The target was a DUF4878 domain-containing protein from Limnobacter, of which the sequence used may represent a single domain. The site lay across helices, strands and connecting loops, and the binder was a nanobody of 115 residues, numbered sequentially along the chain rather than by antibody convention.

Target sequence: MKTHYMAVVLALGLFGCSGAPGDSDVQTALQTTLRTQVQEQMNVMSALGGKSASEAAQAMLGMPKPEDIHIEDMDVSDAQKQENGDYVVKANFTTKVGEKKEKSSAKLTLSKVNGQWKISGMEKL

Starting nanobody: QVQLQESGGGLVQAGGSLRLSCAASGSTVSDAITTWYRQAPGKQREWVATMNPQGLILYASSVEGRFTLSRDNAKNTVYLQMNSLKPEDTAVYYCNLQEGLVQYWGQGTQVTVSS

Modelled complex:
Amino acid sequence: MKTHYMAVVLALGLFGCSGAPGDSDVQTALQTTLRTQVQEQMNVMSALGGKSASEAAQAMLGMPKPEDIHIEDMDVSDAQKQENGDYVVKANFTTKVGEKKEKSSAKLTLSKVNGQWKISGMEKL
Amino acid sequence: QVQLQESGGGLVQAGGSLRLSCAASGSTVSDAITTWYRQAPGKQREWVATMNPQGLILYASSVEGRFTLSRDNAKNTVYLQMNSLKPEDTAVYYCNLQEGLVQYWGQGTQVTVSS
Repeated sequence: MKTHYMAVVLALGLFGCSGAPGDSDVQTALQTTLRTQVQEQMNVMSALGGKSASEAAQAMLGMPKPEDIHIEDMDVSDAQKQENGDYVVKANFTTKVGEKKEKSSAKLTLSKVNGQWKISGMEKL
Repeated sequence: QVQLQESGGGLVQAGGSLRLSCAASGSTVSDAITTWYRQAPGKQREWVATMNPQGLILYASSVEGRFTLSRDNAKNTVYLQMNSLKPEDTAVYYCNLQEGLVQYWGQGTQVTVSS
């Protein structure tokens, strides 16, 4: 099945949030989640010989650094509130790693933890 | 949808061998960074071995020379051959597959090494 492209036209700065995460919320949550996952991987590897050894191993394996990961051009649609208070959204965005860019589509699950949105699920579309 | 199915764990005596498998669907293991982790009760998760798409493999020093990571692209499966097993290798072993920036986890397979 082909991925559906949803065009959302935001004409006014008066669009209110209905409790659902907006484009900026989802962009920040996704970027932070991805950077954290890579950082956690580095932390686990650093138990072998410290931070420098972990960073060297990451580079040799071709793993991205947390600071090189950027999410851009986030376009969120079809927000669906779940019974537990989470939101499932469709997201179109650009993933930038260093100088390489790739357009992506995903179904994301967002949970609000301590007042911050976090990604708790991701399914490629 | 990416799914990982781990298998091959079990009970084995010290000095024995086991081969863990991580069969992937919805993704191609040769295009991903694949990692085995392990976690014993009450301990932090420990990195075991990683293979990148180019076939470069790195091992934790605790398993060096005893474990071998490999893949079979036709079966879309990653293997961890564990030889000369020690009681300290007892843990739940997890397969992780990183495709781009997205990581997928199996549910783990128990390895128990008795002395």

All structures were predicted, and every binding outcome was computed from them rather than measured. Each step made one swap in the incumbent, the best design up to that point.

In the starting model, the binder's CDR3 placed Leu101 among the target's Leu34, Pro64, Ile69, Thr95 and Val97, while its CDR2 gathered around the target's Leu61. From the binder's framework, Tyr37 hydrogen-bonded to the target's Gln41, and Trp47 lay against the target's Met45 and Leu48.

## Step 1: Val102→Trp

Under Val102→Trp, in CDR3, interaction with the target was predicted to be favoured. Valine had reached only the target's Met122, whereas tryptophan also covered Phe93, Ala106 and Lys124. The broad ring probably buried enough of this strand surface to outweigh a lost salt bridge between the binder's Glu99 and the target's Lys124. The variant became the incumbent.

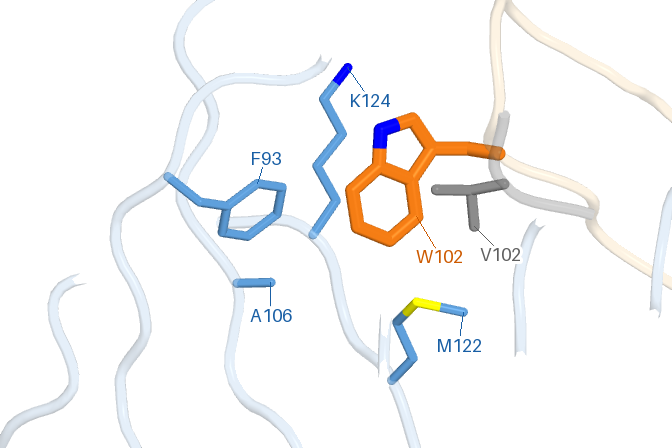
Val102→Trp beside the target's Phe93, Ala106, Met122 and Lys124, with the old side chain gray, the new one orange and target residues blue. Here and below, any dashes link polar atoms that lie close in one sampled model; the description keeps to bonds found in a majority of the models.

## Step 2: Asn52→Leu

In the modelling, Asn52→Leu appeared to compromise binding severely. This CDR2 asparagine had rested against the target's Leu61, and with leucine no reliable complex was obtained. Loss of the polar amide may have mattered, but there were no trustworthy contacts to confirm it.

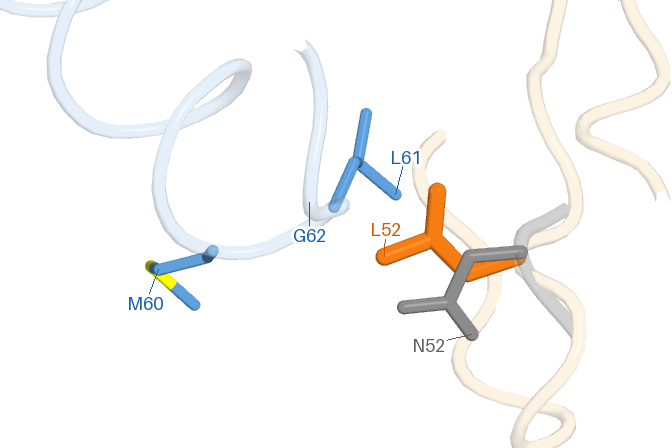
Asn52→Leu, laid onto the earlier design's pose, near the target's Met60, Leu61 and Gly62.

## Step 3: Asn52→His

With Asn52→His in place, predicted binding was far weaker than for the incumbent. Histidine still touched the target's Leu61 and formed hydrogen bonds to the target backbone at Gln58, Ala59 and Leu61. However, the binder's Thr50 and Leu56 both left Leu61, and Leu56 also left the target's Met60. The ring seemed to gain its bonds at the expense of neighbouring packing.

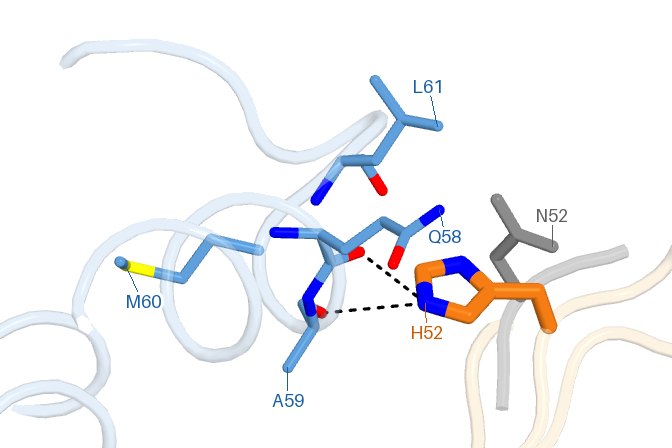
Asn52→His with the target's Gln58, Ala59, Met60 and Leu61.

## Step 4: Leu56→Ile

The Leu56→Ile mutant looked, by prediction, about as good as the incumbent. At this CDR2 position leucine had touched the target's Met60 and Leu61, while isoleucine kept only Met60. The missing contact apparently contributed little, and leucine was retained.

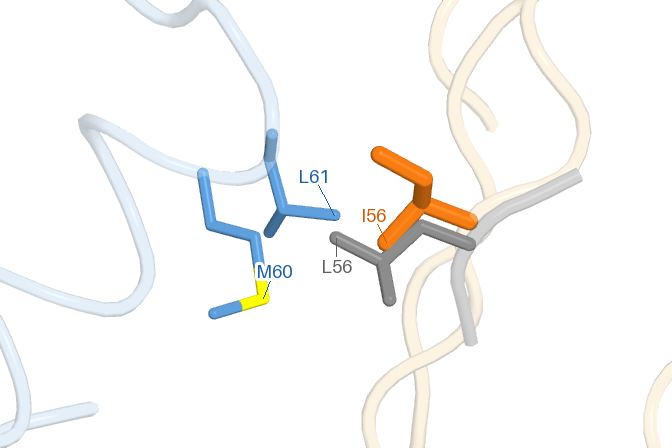
Leu56→Ile with the target's Met60 and Leu61.

## Step 5: Leu58→Trp

In the Leu58→Trp variant, computed recognition of the target was poorer than in the incumbent. The CDR2 leucine had sat on the target's helical Ala57 and Leu61. Tryptophan met Met60 instead, and the binder's Leu56 lost the target's Leu61 as well, suggesting that the large ring fitted this helix less snugly.

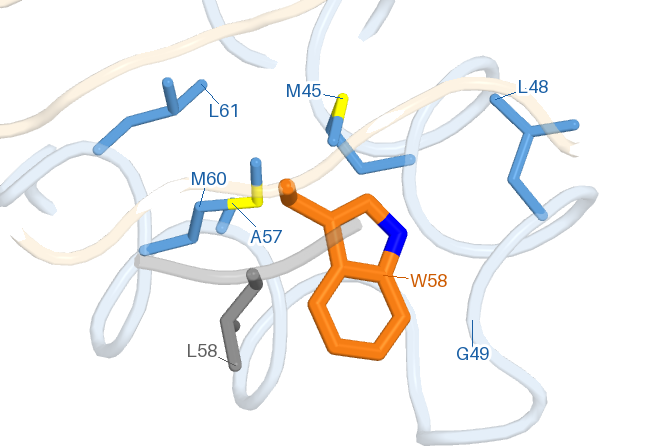
Leu58→Trp near target residues including Ala57, Met60 and Leu61.

## Step 6: Leu101→Asn

Under Leu101→Asn, interaction was predicted to be strongly disfavoured. The CDR3 leucine had nestled among the target's Leu34, Ile69, Thr95 and Val97, of which asparagine retained only Thr95. An amide is costly to bury without hydrogen-bonding partners, and this largely nonpolar pocket probably offered few.

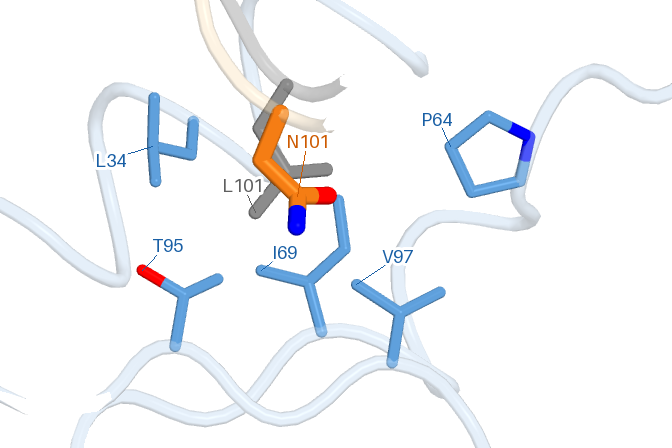
Leu101→Asn with the target's Leu34, Pro64, Ile69, Thr95 and Val97.

## Step 7: Asn52→Phe

According to the calculation, Asn52→Phe greatly compromised binding. Where asparagine had lain against the target's Leu61, phenylalanine gave no dependable binding arrangement. Leucine, histidine and phenylalanine are all bulkier than asparagine, so limited room was a plausible common cause.

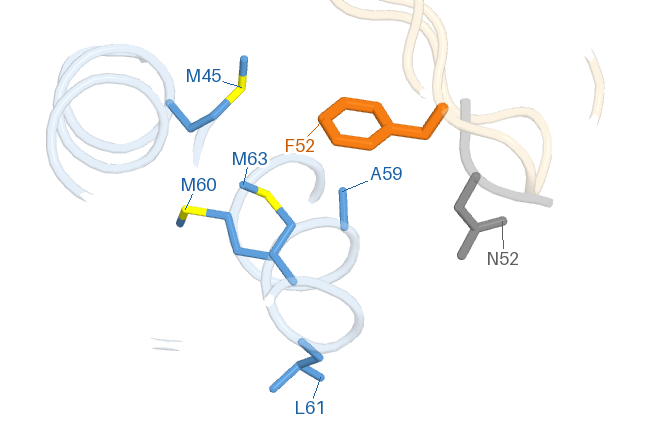
Asn52→Phe near the target's Met45, Ala59, Met60, Leu61 and Met63.

## Step 8: Trp102→Asp

With Trp102→Asp in place, modelled binding was much weaker than for the incumbent. Aspartate formed a salt bridge with the target's Lys124 but gave up the ring's packing on Phe93, Ala106 and Met122. The binder's Leu101 also exchanged the target's Thr95 for Pro64. A charge pair seemed a poor substitute for covering this mostly hydrophobic surface.

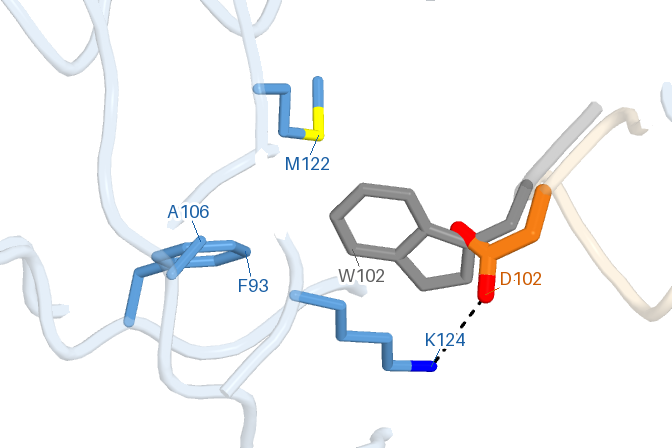
Trp102→Asp with the target's Phe93, Ala106, Met122 and Lys124.

## Step 9: Leu101→Pro

The Leu101→Pro mutant looked like a large improvement in predicted binding. Proline touched the same target residues as leucine, namely Leu34, Ile69, Thr95 and Val97, so its own contacts did not explain the gain. Around it, the binder's Gln98 reached the target's Pro64, Trp102 reached the target's Leu34, and Gln103 hydrogen-bonded to the target backbone at Gln37. Proline restricts backbone rotation and may have held CDR3 in a well-fitting shape while keeping the pocket's occupant nonpolar. The swap was carried forward alongside Trp102.

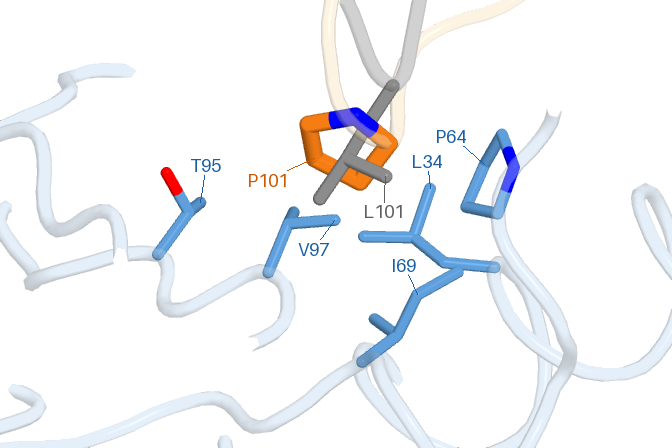
Leu101→Pro with the target's Leu34, Pro64, Ile69, Thr95 and Val97.

## Step 10: Ile33→Arg

In the Ile33→Arg variant, predicted recognition was poorer than in the incumbent. The CDR1 isoleucine had leaned on the target's Met63. Arginine kept that contact, added Met60 and hydrogen-bonded to the target backbone from Ala59 to Leu61, but the binder shifted position. Its Thr50 and Asn52 lost the target's Leu61, including a backbone hydrogen bond made by Asn52. New bonds from the binder's Asn96 and Gln103 to the target's Gln41 apparently did not repay the disruption of CDR2.

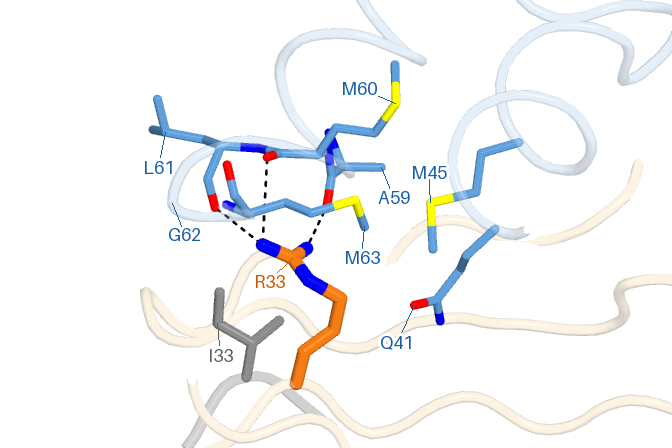
Ile33→Arg near target residues including Ala59, Met60, Leu61 and Met63.

## Step 11: Trp102→Glu

Under Trp102→Glu, interaction was computed to be heavily disfavoured. Tryptophan had by then spanned the target's Leu34, Phe93, Thr95, Met122 and Lys124, and glutamate yielded no credible complex. Together with the aspartate result, this suggested that the patch needed nonpolar coverage more than a counter-charge for its lysine.

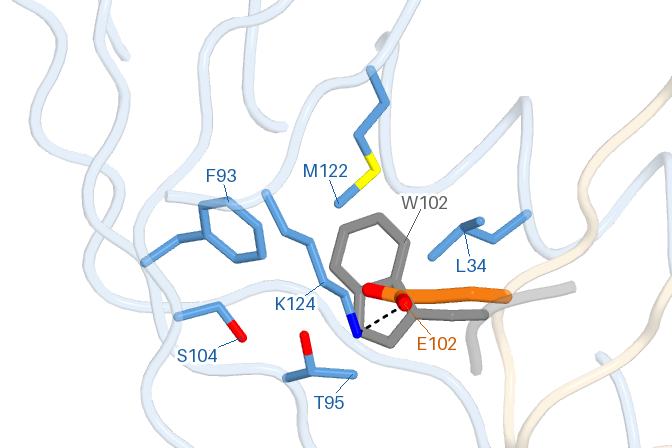
Trp102→Glu near the target's Leu34, Phe93, Thr95, Ser104, Met122 and Lys124.

## Step 12: Pro101→Ser

In the prediction, Pro101→Ser appeared to weaken binding sharply. Of proline's partners on the target, serine kept Ile69 and lost Leu34, Thr95 and Val97. The binder's Trp102 also left the target's Leu34, and its Gln103 bonded to the target's Gln41 instead of the Gln37 backbone. Like asparagine, serine was probably too polar for the pocket, and it lacked proline's rigidity.

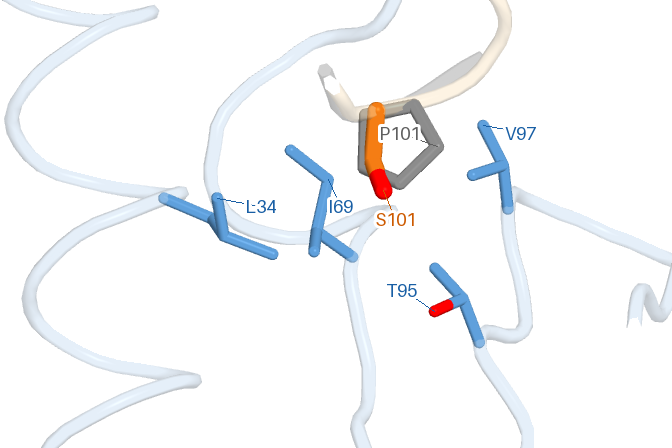
Pro101→Ser with the target's Leu34, Ile69, Thr95 and Val97.

## Step 13: Gly100→Leu

With Gly100→Leu in place, predicted binding was stronger than for the incumbent. The CDR3 glycine had only grazed the target's Pro64 and Val97, whereas leucine settled against both and against Ile69, probably filling vacant hydrophobic space. The binder's Pro101 gained the target's Phe93, and its Leu58 gained the target's Ala56.

The gain came despite several apparent costs. The binder's Trp47 lost the target's Leu48, its Leu56 lost the target's Met60 and Leu61, and its Glu99 approached the like-charged Glu102 of the target. This variant became the incumbent.

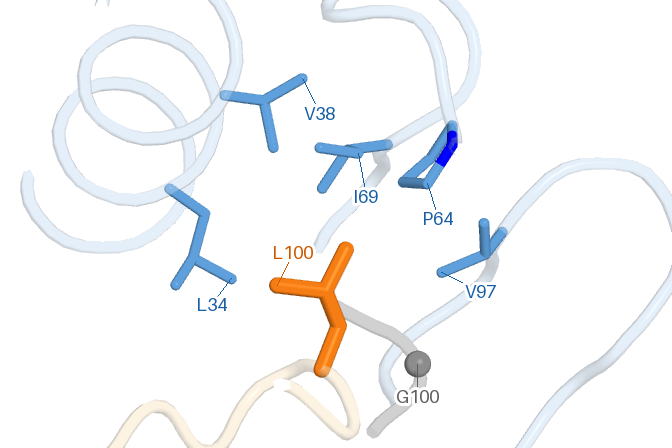
Gly100→Leu with the target's Leu34, Val38, Pro64, Ile69 and Val97.

## Step 14: Leu100→Phe

The Leu100→Phe mutant looked like a setback for predicted binding. Phenylalanine kept leucine's partners and added the target's Leu34 and Thr95. The binder's Leu56 regained its contacts and the two glutamates separated, but Pro101 lost the target's Phe93 and Leu58 lost the target's Ala56. The ring may have intruded on space that Pro101 used better.

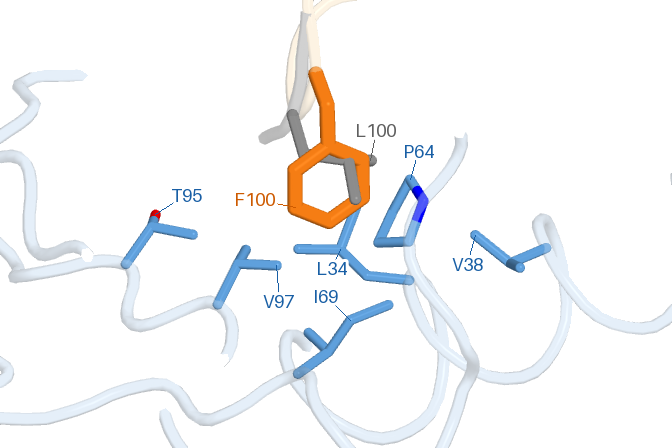
Leu100→Phe with the target's Leu34, Val38, Pro64, Ile69, Thr95 and Val97.

## Step 15: Leu58→Tyr

In the Leu58→Tyr variant, modelled recognition was poorer than in the incumbent. Tyrosine kept the target's Ala56 but traded Ala57 and Leu61 for Met45, Gly49 and Ala59. The glutamates again moved apart, yet the binder's Thr50 and Asn52 also lost their packing on the target's Leu61. As with tryptophan, an aromatic ring here seemed to loosen the hold of CDR2 on that residue.

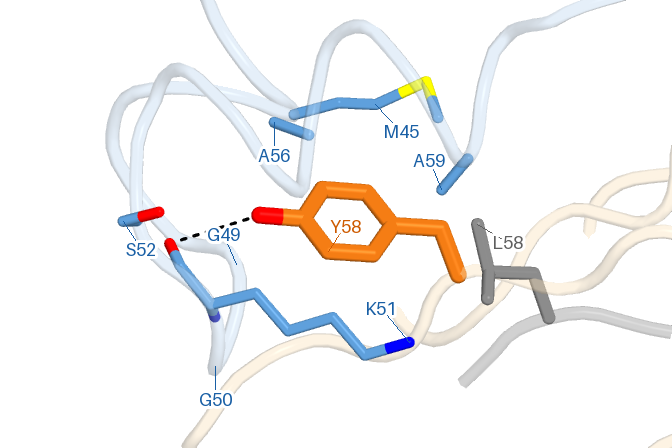
Leu58→Tyr near target residues including Met45, Gly49, Ala56 and Ala59.

## Step 16: Leu100→Trp

Under Leu100→Trp, interaction was predicted to be strongly disfavoured. Tryptophan added the target's Leu34, Val38 and Thr95 to leucine's partners, and the like charges separated. However, the binder's Asn52 lost its hydrogen bond to the backbone of the target's Leu61, and its Leu58 lost the target's Ala56. The decline from leucine through phenylalanine to tryptophan suggested an increasingly overfilled pocket.

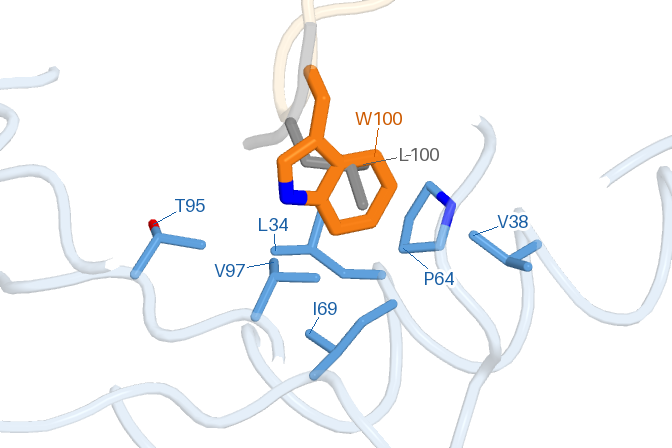
Leu100→Trp with the target's Leu34, Val38, Pro64, Ile69, Thr95 and Val97.

## The resulting design and the target's preferences

The best design was that of step 13, carrying Gly100→Leu + Leu101→Pro + Val102→Trp. Its interface was modelled with confidence, and its predicted binding was far better than that of the starting nanobody.

Final nanobody: QVQLQESGGGLVQAGGSLRLSCAASGSTVSDAITTWYRQAPGKQREWVATMNPQGLILYASSVEGRFTLSRDNAKNTVYLQMNSLKPEDTAVYYCNLQELPWQYWGQGTQVTVSS

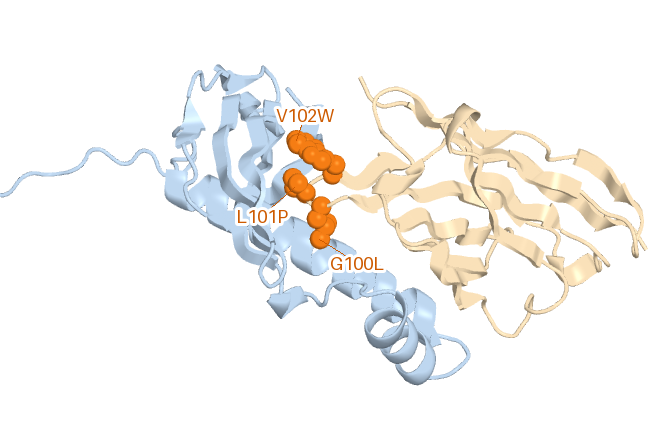
The whole final complex, with the target pale blue, the binder pale orange and the side chains that differ from the start as orange spheres.

The predictions favoured three consecutive hydrophobic residues in CDR3, each with its own shape. Position 100 suited a medium aliphatic side chain, leucine, against the target's Pro64, Ile69 and Val97. Position 101 suited proline against the target's Leu34, Phe93 and Thr95. Position 102 suited a broad aromatic ring over the target's Ser104, Ala106, Met122 and Lys124.

They also favoured preserving the hold of CDR2 on the target's Leu61, through Thr50, the compact and polar Asn52, and the aliphatic Leu58, while position 56 accepted leucine or isoleucine. The binder's Ile33 was best left on the target's Met63. Its Tyr37 and Gln103 supplied hydrogen bonds to the target's Gln41 and Gln37, and its Trp47 covered the target's Val44 and Met45, though these three binder positions were never varied.

The predictions argued against acidic residues at binder position 102, small polar ones at 101, aromatics at 58 and 100, bulkier side chains at 52 and arginine at 33. Extra hydrogen bonds or wider contact were generally not favoured when they displaced the packing of neighbouring residues.